Biochemist: What surface does this antibody Fv cover on its target, a glutaredoxin domain-containing protein from Clostridiaceae?

The target sequence is MKYLLITSKGCNRCEIAKKLLEENGMEFKEVDAFSPEGIDAILTYNTNTNPAIIDTINKRVYSISEFREFIRLKNI

The starting Fv is VH: EVQLVESGGGLVQPGGSLRLSCAASGFTFLDYAIHWVRQAPGKGLEWVASINPKEGIISYADSVKGRFTISADTSKNTAYLQMNSLRAEDTAVYYCARSLNFGDIFIPIFPYWGQGTLVTVSS VL: DIQMTQSPSSLSASVGDRVTITCRASQSIDDLLAWYQQKPGKAPKLLIYSTSRLYSGVPSRFSGSRSGTDFTLTISSLQPEDFATYYCQQFYENSISATFGQGTKVEIK

Backbone model:
């Protein structure tokens, strides 16, 4: 699994992030921020964005806007 | 490195006032909630108040509502606890602590604490 | 309000002993419980989050578990630096309301 998508309940932006990953064919696991795995990821990757898109291979954290820019640059 | 340094503790008479400061460094102050947790001598930990500087969200324990005011000055990376109408039972070491954040959401576990400042309320 | 009841309030133990401390929540809090260690004159230190996850730098002799609303901190082989007071803390429901247990003091026998 390359990506973790850290989300919270009732988060409209989280659906946008999920669709962004799906539309770009990214393999990801959705993880609730308050789950043990979610808190583990928040501590491990020092995330401060909601939702957080985490590339577990390259150890990169993206907000939605950062991930859109990453996708744009990648498609060039 | 995350650092929190409390100051402003001391001896004060019942009914008096005192202002505590929590100077923060090593992180983006605006992005994290700051909390005050106190410990009476020989007693356990009691959460007192919290502030999210970005959102301006503030909460208080029932034991201090109406008497204590938490605030923050983001230009100084400092949180404050204004304590009014002090009582003997307010005698404690006061710690500031930083919780985890997940954007606009606090996750109230506390990996970072200051050293504490002693407040003694006594005649 | 969620109440956290720790037991025992104190215990005496020798180096090498297995130590068990229990914390009971007044209602279900899922796995949303942390453990802290505090030495005299010092601030608390986070040991365990989410019931059983060790915080960075915490020795593996510390472990946590849950059965329903009963949470357990275990020190498998007590070391001299482990003599301290231990607190549980729930972080269920909201980002700003934290409730601590009353503490368990672990003393040298």
């Amino acid at each position: 699994m390359k990506y973790l998508l850290i989300t919270s309940k009732g988060c409209n932006r989280c659906e946008i992030a999920k669709k962004l990953l799906e539309e770009n064919g990214m393999e990801f696991k959705e993880v609730d921020a308050f789950s043990p795995e979610g808190i583990d990821a928040i501590l491990t990757y020092n995330t401060n964005t909601n939702p957080a898109i985490i590339d577990t291979i390259n150890k990169r954290v993206y907000s939605i806007s950062e991930f859109r820019e990453f996708i744009r640059l990648k498609n060039i | 490195e995350v650092q929190l340094v409390e100051s402003g503790g001391g001896l004060v008479q019942p009914g008096g006032s005192l202002r505590l400061s929590c100077a923060a460094s090593g992180f983006t102050f605006l992005d994290y909630a700051i909390h005050w947790v106190r410990q009476a001598p020989g007693k356990g930990l009691e959460w007192v108040a919290s502030i999210n500087p970005k959102e301006g969200i503030i909460s208080y324990a029932d034991s201090v509502k109406g008497r204590f005011t938490i605030s923050a000055d983001t230009s100084k990376n400092t949180a404050y606890l204004q304590m009014n109408s002090l009582r003997a039972e307010d005698t404690a070491v006061y710690y500031c602590a930083r919780s985890l954040n997940f954007g606009d959401i606090f996750i109230p576990i506390f990996p970072y604490w200051g050293q504490g400042t002693l407040v003694t309320v006594s005649s | 309000d969620i109440q956290m009841t720790q037991s025992p309030s104190s215990l005496s133990a020798s180096v090498g002993d297995r130590v068990t401390i229990t914390c009971r929540a007044s209602q279900s809090i899922d796995d949303l419980l942390a453990w802290y260690q505090q030495k005299p004159g010092k601030a608390p230190k986070l040991l365990i989050y989410s019931t059983s996850r060790l915080y960075s730098g915490v020795p593996s002799r510390f472990s946590g578990s849950r059965s329903g609303t009963d949470f357990t901190l275990t020190i498998s082989s007590l070391q001299p630096e482990d003599f301290a007071t231990y607190y549980c803390q729930q972080f269920y429901e909201n980002s700003i309301s934290a409730t601590f247990g009353q503490g368990t003091k672990v003393e040298i026998k």

Structural biologist: It covers a helix, neighboring loops and a little strand. All structures and binding outcomes here are computed, not measured. Numbering is sequential along each chain; H: and L: mark the heavy and light chains, and target residues have no prefix.

In CDR-H3, H:Phe102 nestles among Ile6, Thr7, Ala33, Ile42, Thr49, Asn50 and Pro51. The light chain meets Phe34 and the helix from Pro36 to Leu43. Each variant is compared with the reference, the best design so far.

Biochemist: What does H:Asp31Asn + H:Asn101Val + L:Ser95Ala do?

Structural biologist: Computed binding goes up, and this becomes the reference. In CDR-H1, aspartate only grazes Asn48, whereas H:Asn31 rests against it and forms hydrogen bonds, plausibly because an amide can both donate and accept. H:Leu100 gains Ile42, while H:Asp104 loses its hydrogen bond to Asn50. Position H:101 stays peripheral and L:95 makes no lasting contact, but credit cannot be separated.

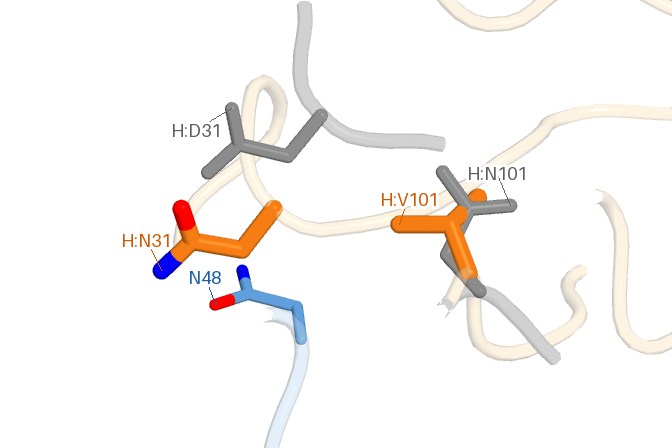
H:Asp31Asn and H:Asn101Val near Asn48, with old side chains gray, new ones orange and target residues blue. Only one of the repeated predictions is pictured each time, with dashes for its possible hydrogen bonds; the text counts only contacts that most of the models share.

Biochemist: And H:Ile105Val + H:Ile109Leu + L:Phe91Leu?

Structural biologist: It is a poorer predicted binder. H:Val105 keeps Phe34 and H:Leu109 reaches Leu43, but the smaller L:Leu91 in CDR-L3 loosens against Ile39. H:Asn31 also loses a hydrogen bond to Asn48. These losses may outweigh the gains.

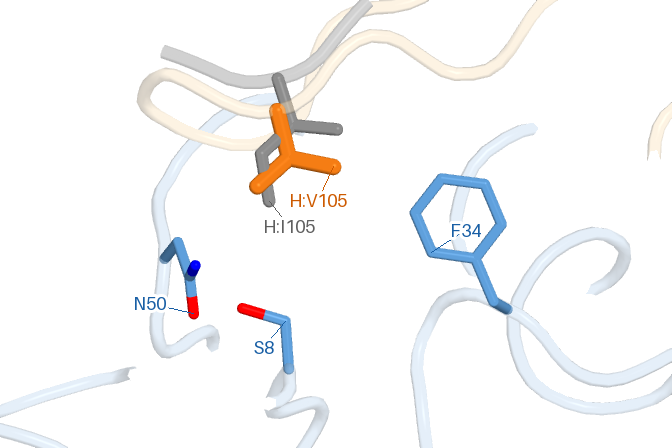
H:Ile105Val with Ser8, Phe34 and Asn50.

Biochemist: How about H:Gly103Tyr + L:Asp31Val + L:Glu93Met?

Structural biologist: Computed binding goes down sharply. In the reference, H:Gly103 hydrogen-bonds to Asn48 backbone to backbone, L:Asp31 touches Pro36, and L:Glu93 lies against Phe34, near the like-charged Asp32. The variant cannot be placed reliably, so crowding by tyrosine is only a guess.

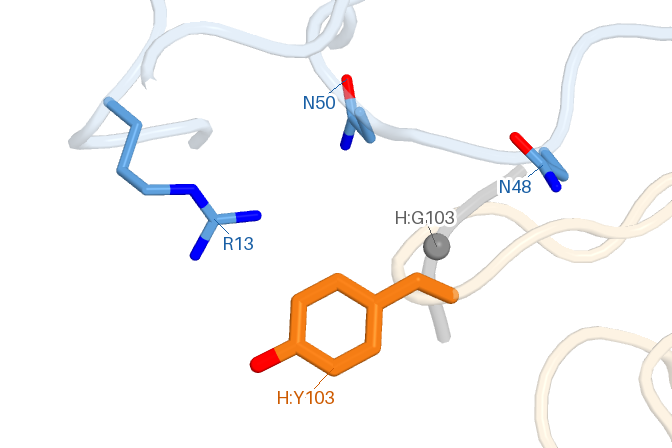
H:Gly103Tyr with Arg13, Asn48 and Asn50.

Biochemist: What happens with H:Tyr32Met + H:Gly103Phe + L:Leu32Phe?

Structural biologist: It is a much poorer predicted binder. H:Met32 lacks tyrosine's hydrogen bond to Asn46. H:Phe103 leans on Asn50 instead of bonding to Asn48, and H:Asn31 loses its backbone bond there too. L:Phe32 keeps Phe34 and adds Ser35, but extra packing apparently cannot compensate.

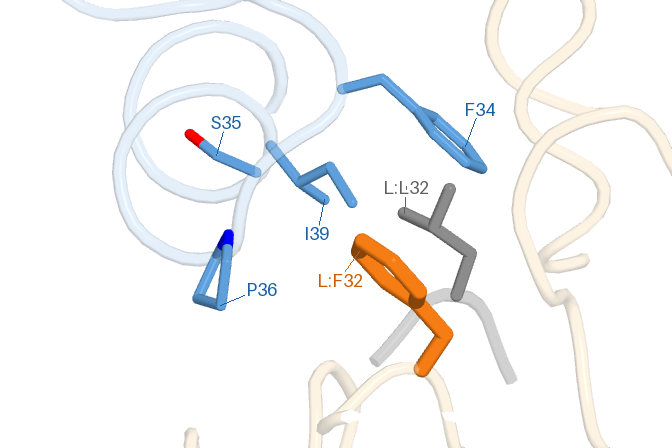
L:Leu32Phe with Phe34, Ser35, Pro36 and Ile39.

Biochemist: And H:Pro53Ala + H:Ile109Leu + L:Leu32Tyr?

Structural biologist: The combination is predicted to be harmful. L:Tyr32 retains contact with Phe34 and adds a hydrogen bond to its backbone. Position H:53 stays off the target, and H:109 still only brushes Ile39. The contacts do not explain the decline.

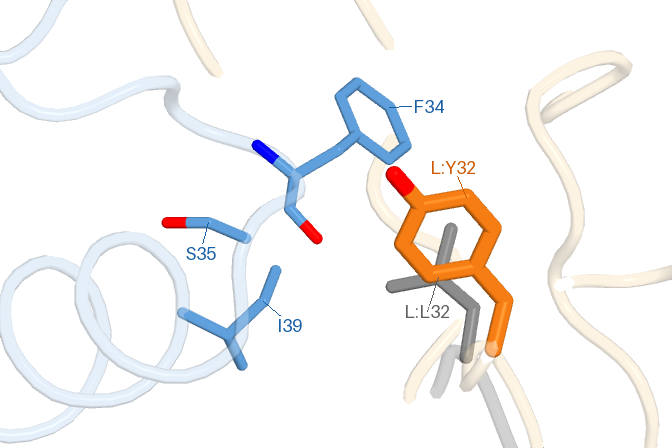
L:Leu32Tyr with Phe34, Ser35 and Ile39.

Biochemist: What about H:Phe102Trp + H:Ile109Trp + L:Ser50Tyr?

Structural biologist: Computed binding goes far down, with no trustworthy arrangement of the complex. All three side chains grow: H:102 in its pocket, H:109 near Ile39, and L:50 against Pro36. Overcrowding is plausible.

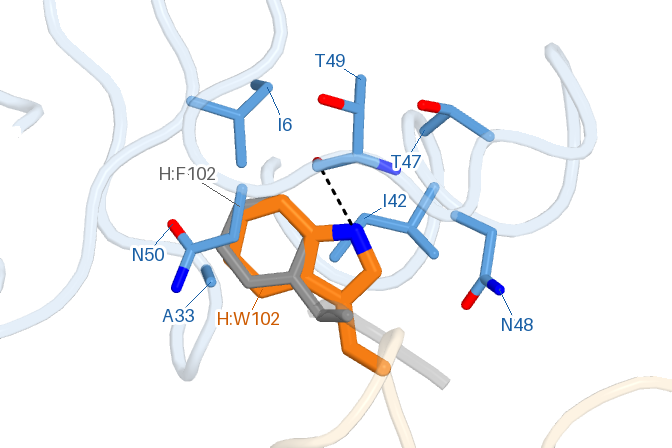
H:Phe102Trp with Ile6, Ala33, Ile42 and Thr47 through Asn50.

Biochemist: How does H:Gly103Phe + H:Phe106Leu + L:Leu32Pro fare?

Structural biologist: It is predicted to be very harmful, and its placement is uncertain. It replaces the glycine bonded to Asn48, the phenylalanine skimming Phe34 and the leucine resting on that ring. Proline might also distort CDR-L1.

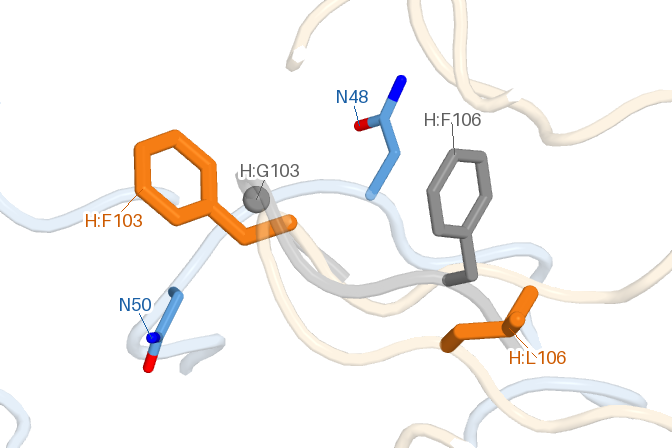
H:Gly103Phe and H:Phe106Leu with Asn48 and Asn50.

Biochemist: And H:Ile107Ala + L:Arg53Tyr + L:Glu93Asp?

Structural biologist: This is a far poorer predicted binder, without a dependable pose. Alanine trims the side chain covering Phe34 and Ile39, tyrosine cannot reproduce arginine's salt bridge to Asp40, and aspartate shortens L:93 while keeping its charge near Asp32. Any could contribute.

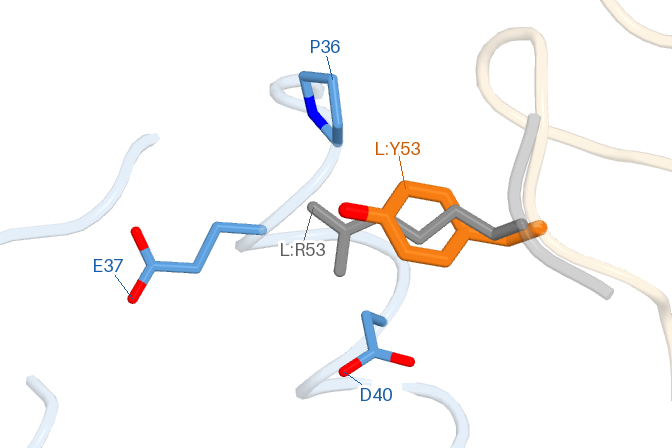
L:Arg53Tyr with Pro36, Glu37 and Asp40.

Biochemist: What follows from H:Val101His + H:Phe102Tyr + L:Glu93Ser?

Structural biologist: Computed binding goes down steeply. H:Tyr102 hydrogen-bonds to Asn50 and the backbones of Ile6 and Thr7, but loses Ser8 and Thr49. H:His101 stays marginal, L:Ser93 leaves Phe34, and H:Asn31 lets go of Asn48. New hydrogen bonds in the pocket seem not to repay these losses.

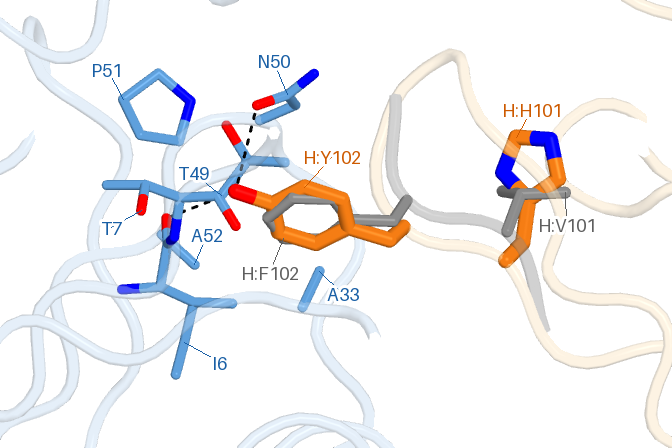
H:Phe102Tyr and H:Val101His with Ile6, Thr7, Ala33 and Thr49 through Ala52.

Biochemist: And H:Gly103Asn + H:Ile109Val + L:Tyr49Glu?

Structural biologist: Together they are predicted to be severely harmful, leaving the binding geometry unresolved. Framework residue L:Tyr49 normally lies across Ile39, Asp40 and Leu43 and hydrogen-bonds to Asp40, which glutamate could repel. The glycine at Asn48 is also replaced, and H:109 shrinks near Ile39.

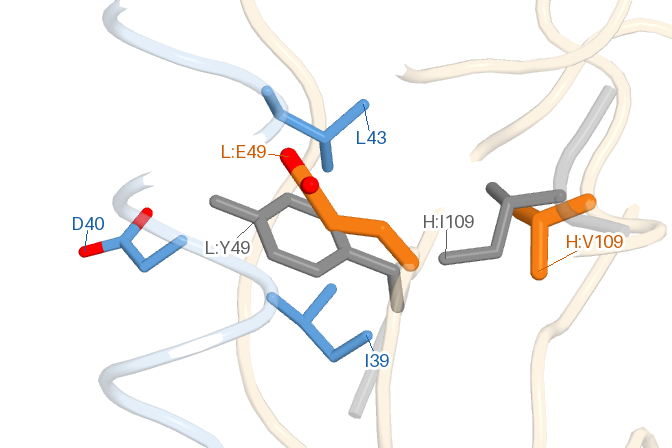
L:Tyr49Glu and H:Ile109Val with Ile39, Asp40 and Leu43, the variant overlaid on the reference pose.

Biochemist: What of H:Val101Ala + H:Gly103Thr + H:Phe106Asn?

Structural biologist: It is a much poorer predicted binder. Positions H:101 and H:106 remain peripheral. H:Thr103 touches Thr49 and bonds to the Asn50 backbone, but both it and H:Asn31 lose their hydrogen bonds to Asn48. Glycine may permit a close approach that side chains disturb, though it is never changed alone.

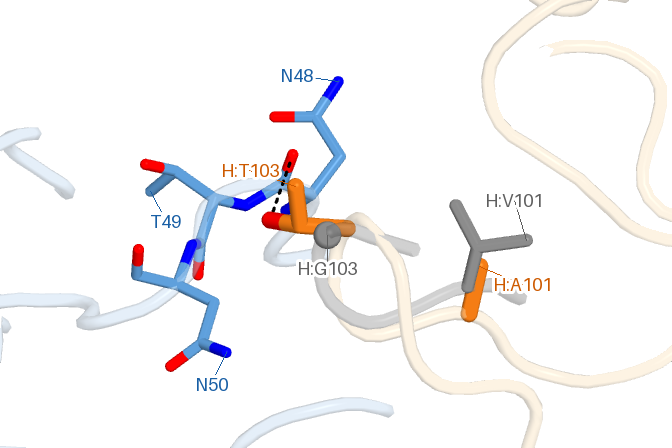
H:Gly103Thr and H:Val101Ala with Asn48, Thr49 and Asn50.

Biochemist: And H:Val101Gly + L:Tyr49Trp + L:Phe91Leu?

Structural biologist: Computed binding goes down a long way. L:Trp49 covers the same helix residues without tyrosine's hydrogen bond to Asp40. L:Leu91 leaves Ile39, and L:Leu32 loses Phe34. H:Asp104 regains Asn50, but H:Asn31 and H:Gly103 each lose a bond to Asn48, perhaps because H:Gly101, itself hardly in contact, loosens the loop.

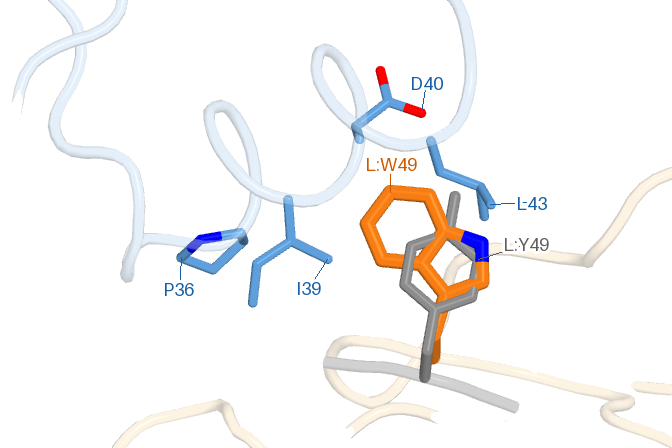
L:Tyr49Trp with Pro36, Ile39, Asp40 and Leu43.

Biochemist: How about H:Ile58Thr + H:Val101Leu + L:Tyr92Glu?

Structural biologist: It is a better predicted binder and becomes the reference. H:Leu101 grazes Thr47 and Asn48 as valine does, while H:58 and L:92 stay off the target. H:Ile109 settles onto Ile39, L:Phe91 shifts from Ile39 to Phe34, and H:Asn31 loses its backbone bond to Asn48. The benefit may come indirectly from this repacking.

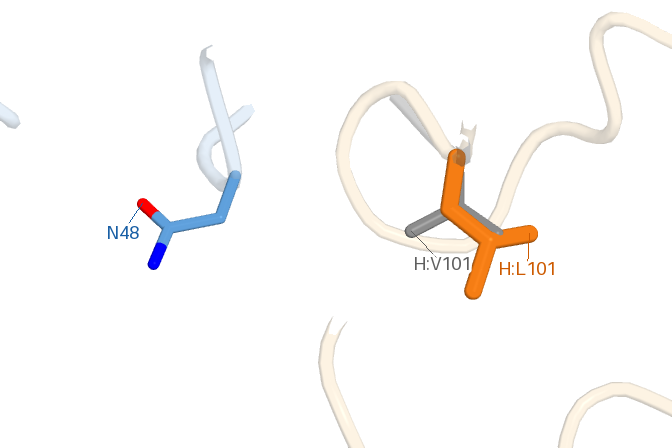
H:Val101Leu with Asn48.

Biochemist: What does H:Leu101Phe + L:Asp31Gly + L:Tyr49Ser do?

Structural biologist: It is predicted to be strongly harmful. H:Phe101 just brushes Asn48, and L:Gly31 loses Pro36. L:Ser49 scarcely reaches Ile39 and Leu43 and no longer bonds to Asp40. Uncovering the helix is a likely cause.

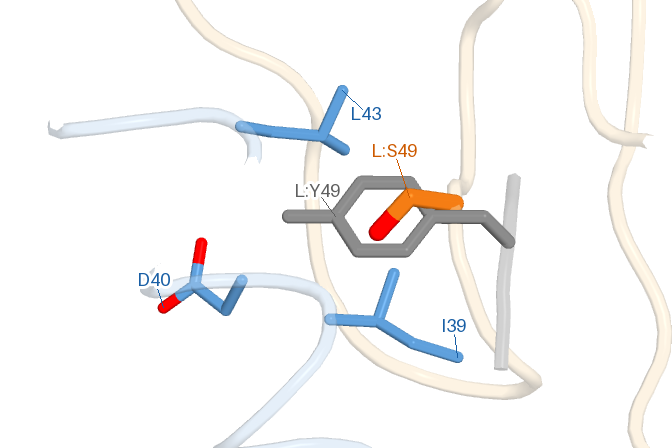
L:Tyr49Ser with Ile39, Asp40 and Leu43.

Biochemist: And H:Tyr32Val + L:Phe91Tyr + L:Glu93Gly?

Structural biologist: Computed binding goes down. H:Val32 loses a faint contact with Asn46, and L:Tyr91 eases away from Phe34. L:Gly93 removes the like-charge pairing with Asp32, but also contact with Phe34 and this reference's salt bridge to Lys9, which may matter more.

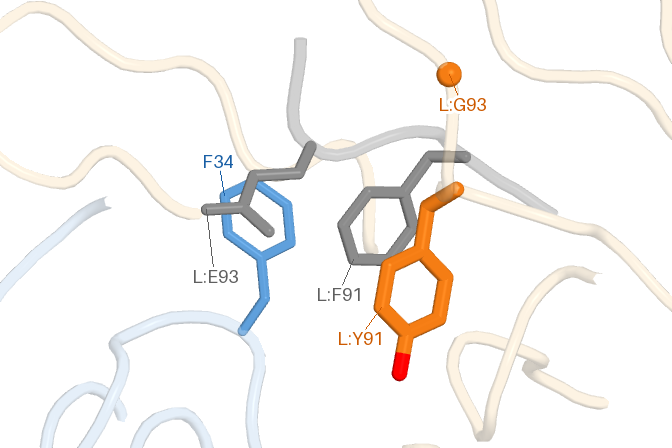
L:Glu93Gly and L:Phe91Tyr with Phe34, the reference binder overlaid on the variant's pose.

Biochemist: Which design comes out best?

Structural biologist: The one carrying H:Asp31Asn + H:Ile58Thr + H:Asn101Leu + L:Tyr92Glu + L:Ser95Ala. It is a better predicted binder than the start, with moderate confidence in its interface.

Its sequence is VH: EVQLVESGGGLVQPGGSLRLSCAASGFTFLNYAIHWVRQAPGKGLEWVASINPKEGITSYADSVKGRFTISADTSKNTAYLQMNSLRAEDTAVYYCARSLLFGDIFIPIFPYWGQGTLVTVSS VL: DIQMTQSPSSLSASVGDRVTITCRASQSIDDLLAWYQQKPGKAPKLLIYSTSRLYSGVPSRFSGSRSGTDFTLTISSLQPEDFATYYCQQFEENAISATFGQGTKVEIK

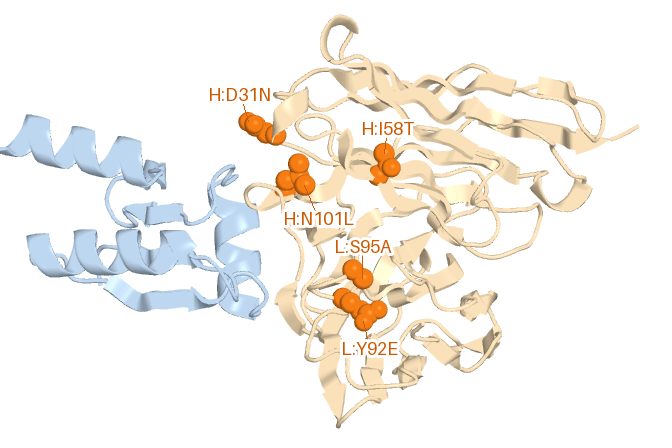
The final complex, target pale blue and binder pale orange, with side chains that differ from the start as orange spheres.

Biochemist: So what does this target want?

Structural biologist: The predictions favor phenylalanine at H:102 in the pocket, glycine at H:103 and asparagine at H:31 beside Asn48. They favor hydrophobic cover of Phe34 by H:Ile105, H:Ile107, L:Leu32 and L:Phe91, with H:Leu100 and H:Ile109 on the helix. Asp40 suits the hydroxyl of L:Tyr49 and the positive charge of L:Arg53, while L:Glu93 pairs with Lys9.

They argue against enlarging H:102, adding a side chain at H:103, replacing L:Tyr49 or trading established contacts for new hydrogen bonds. The predicted gains accompany changes at the rim or outside the interface. Since every variant combines mutations, each single-position preference remains an inference.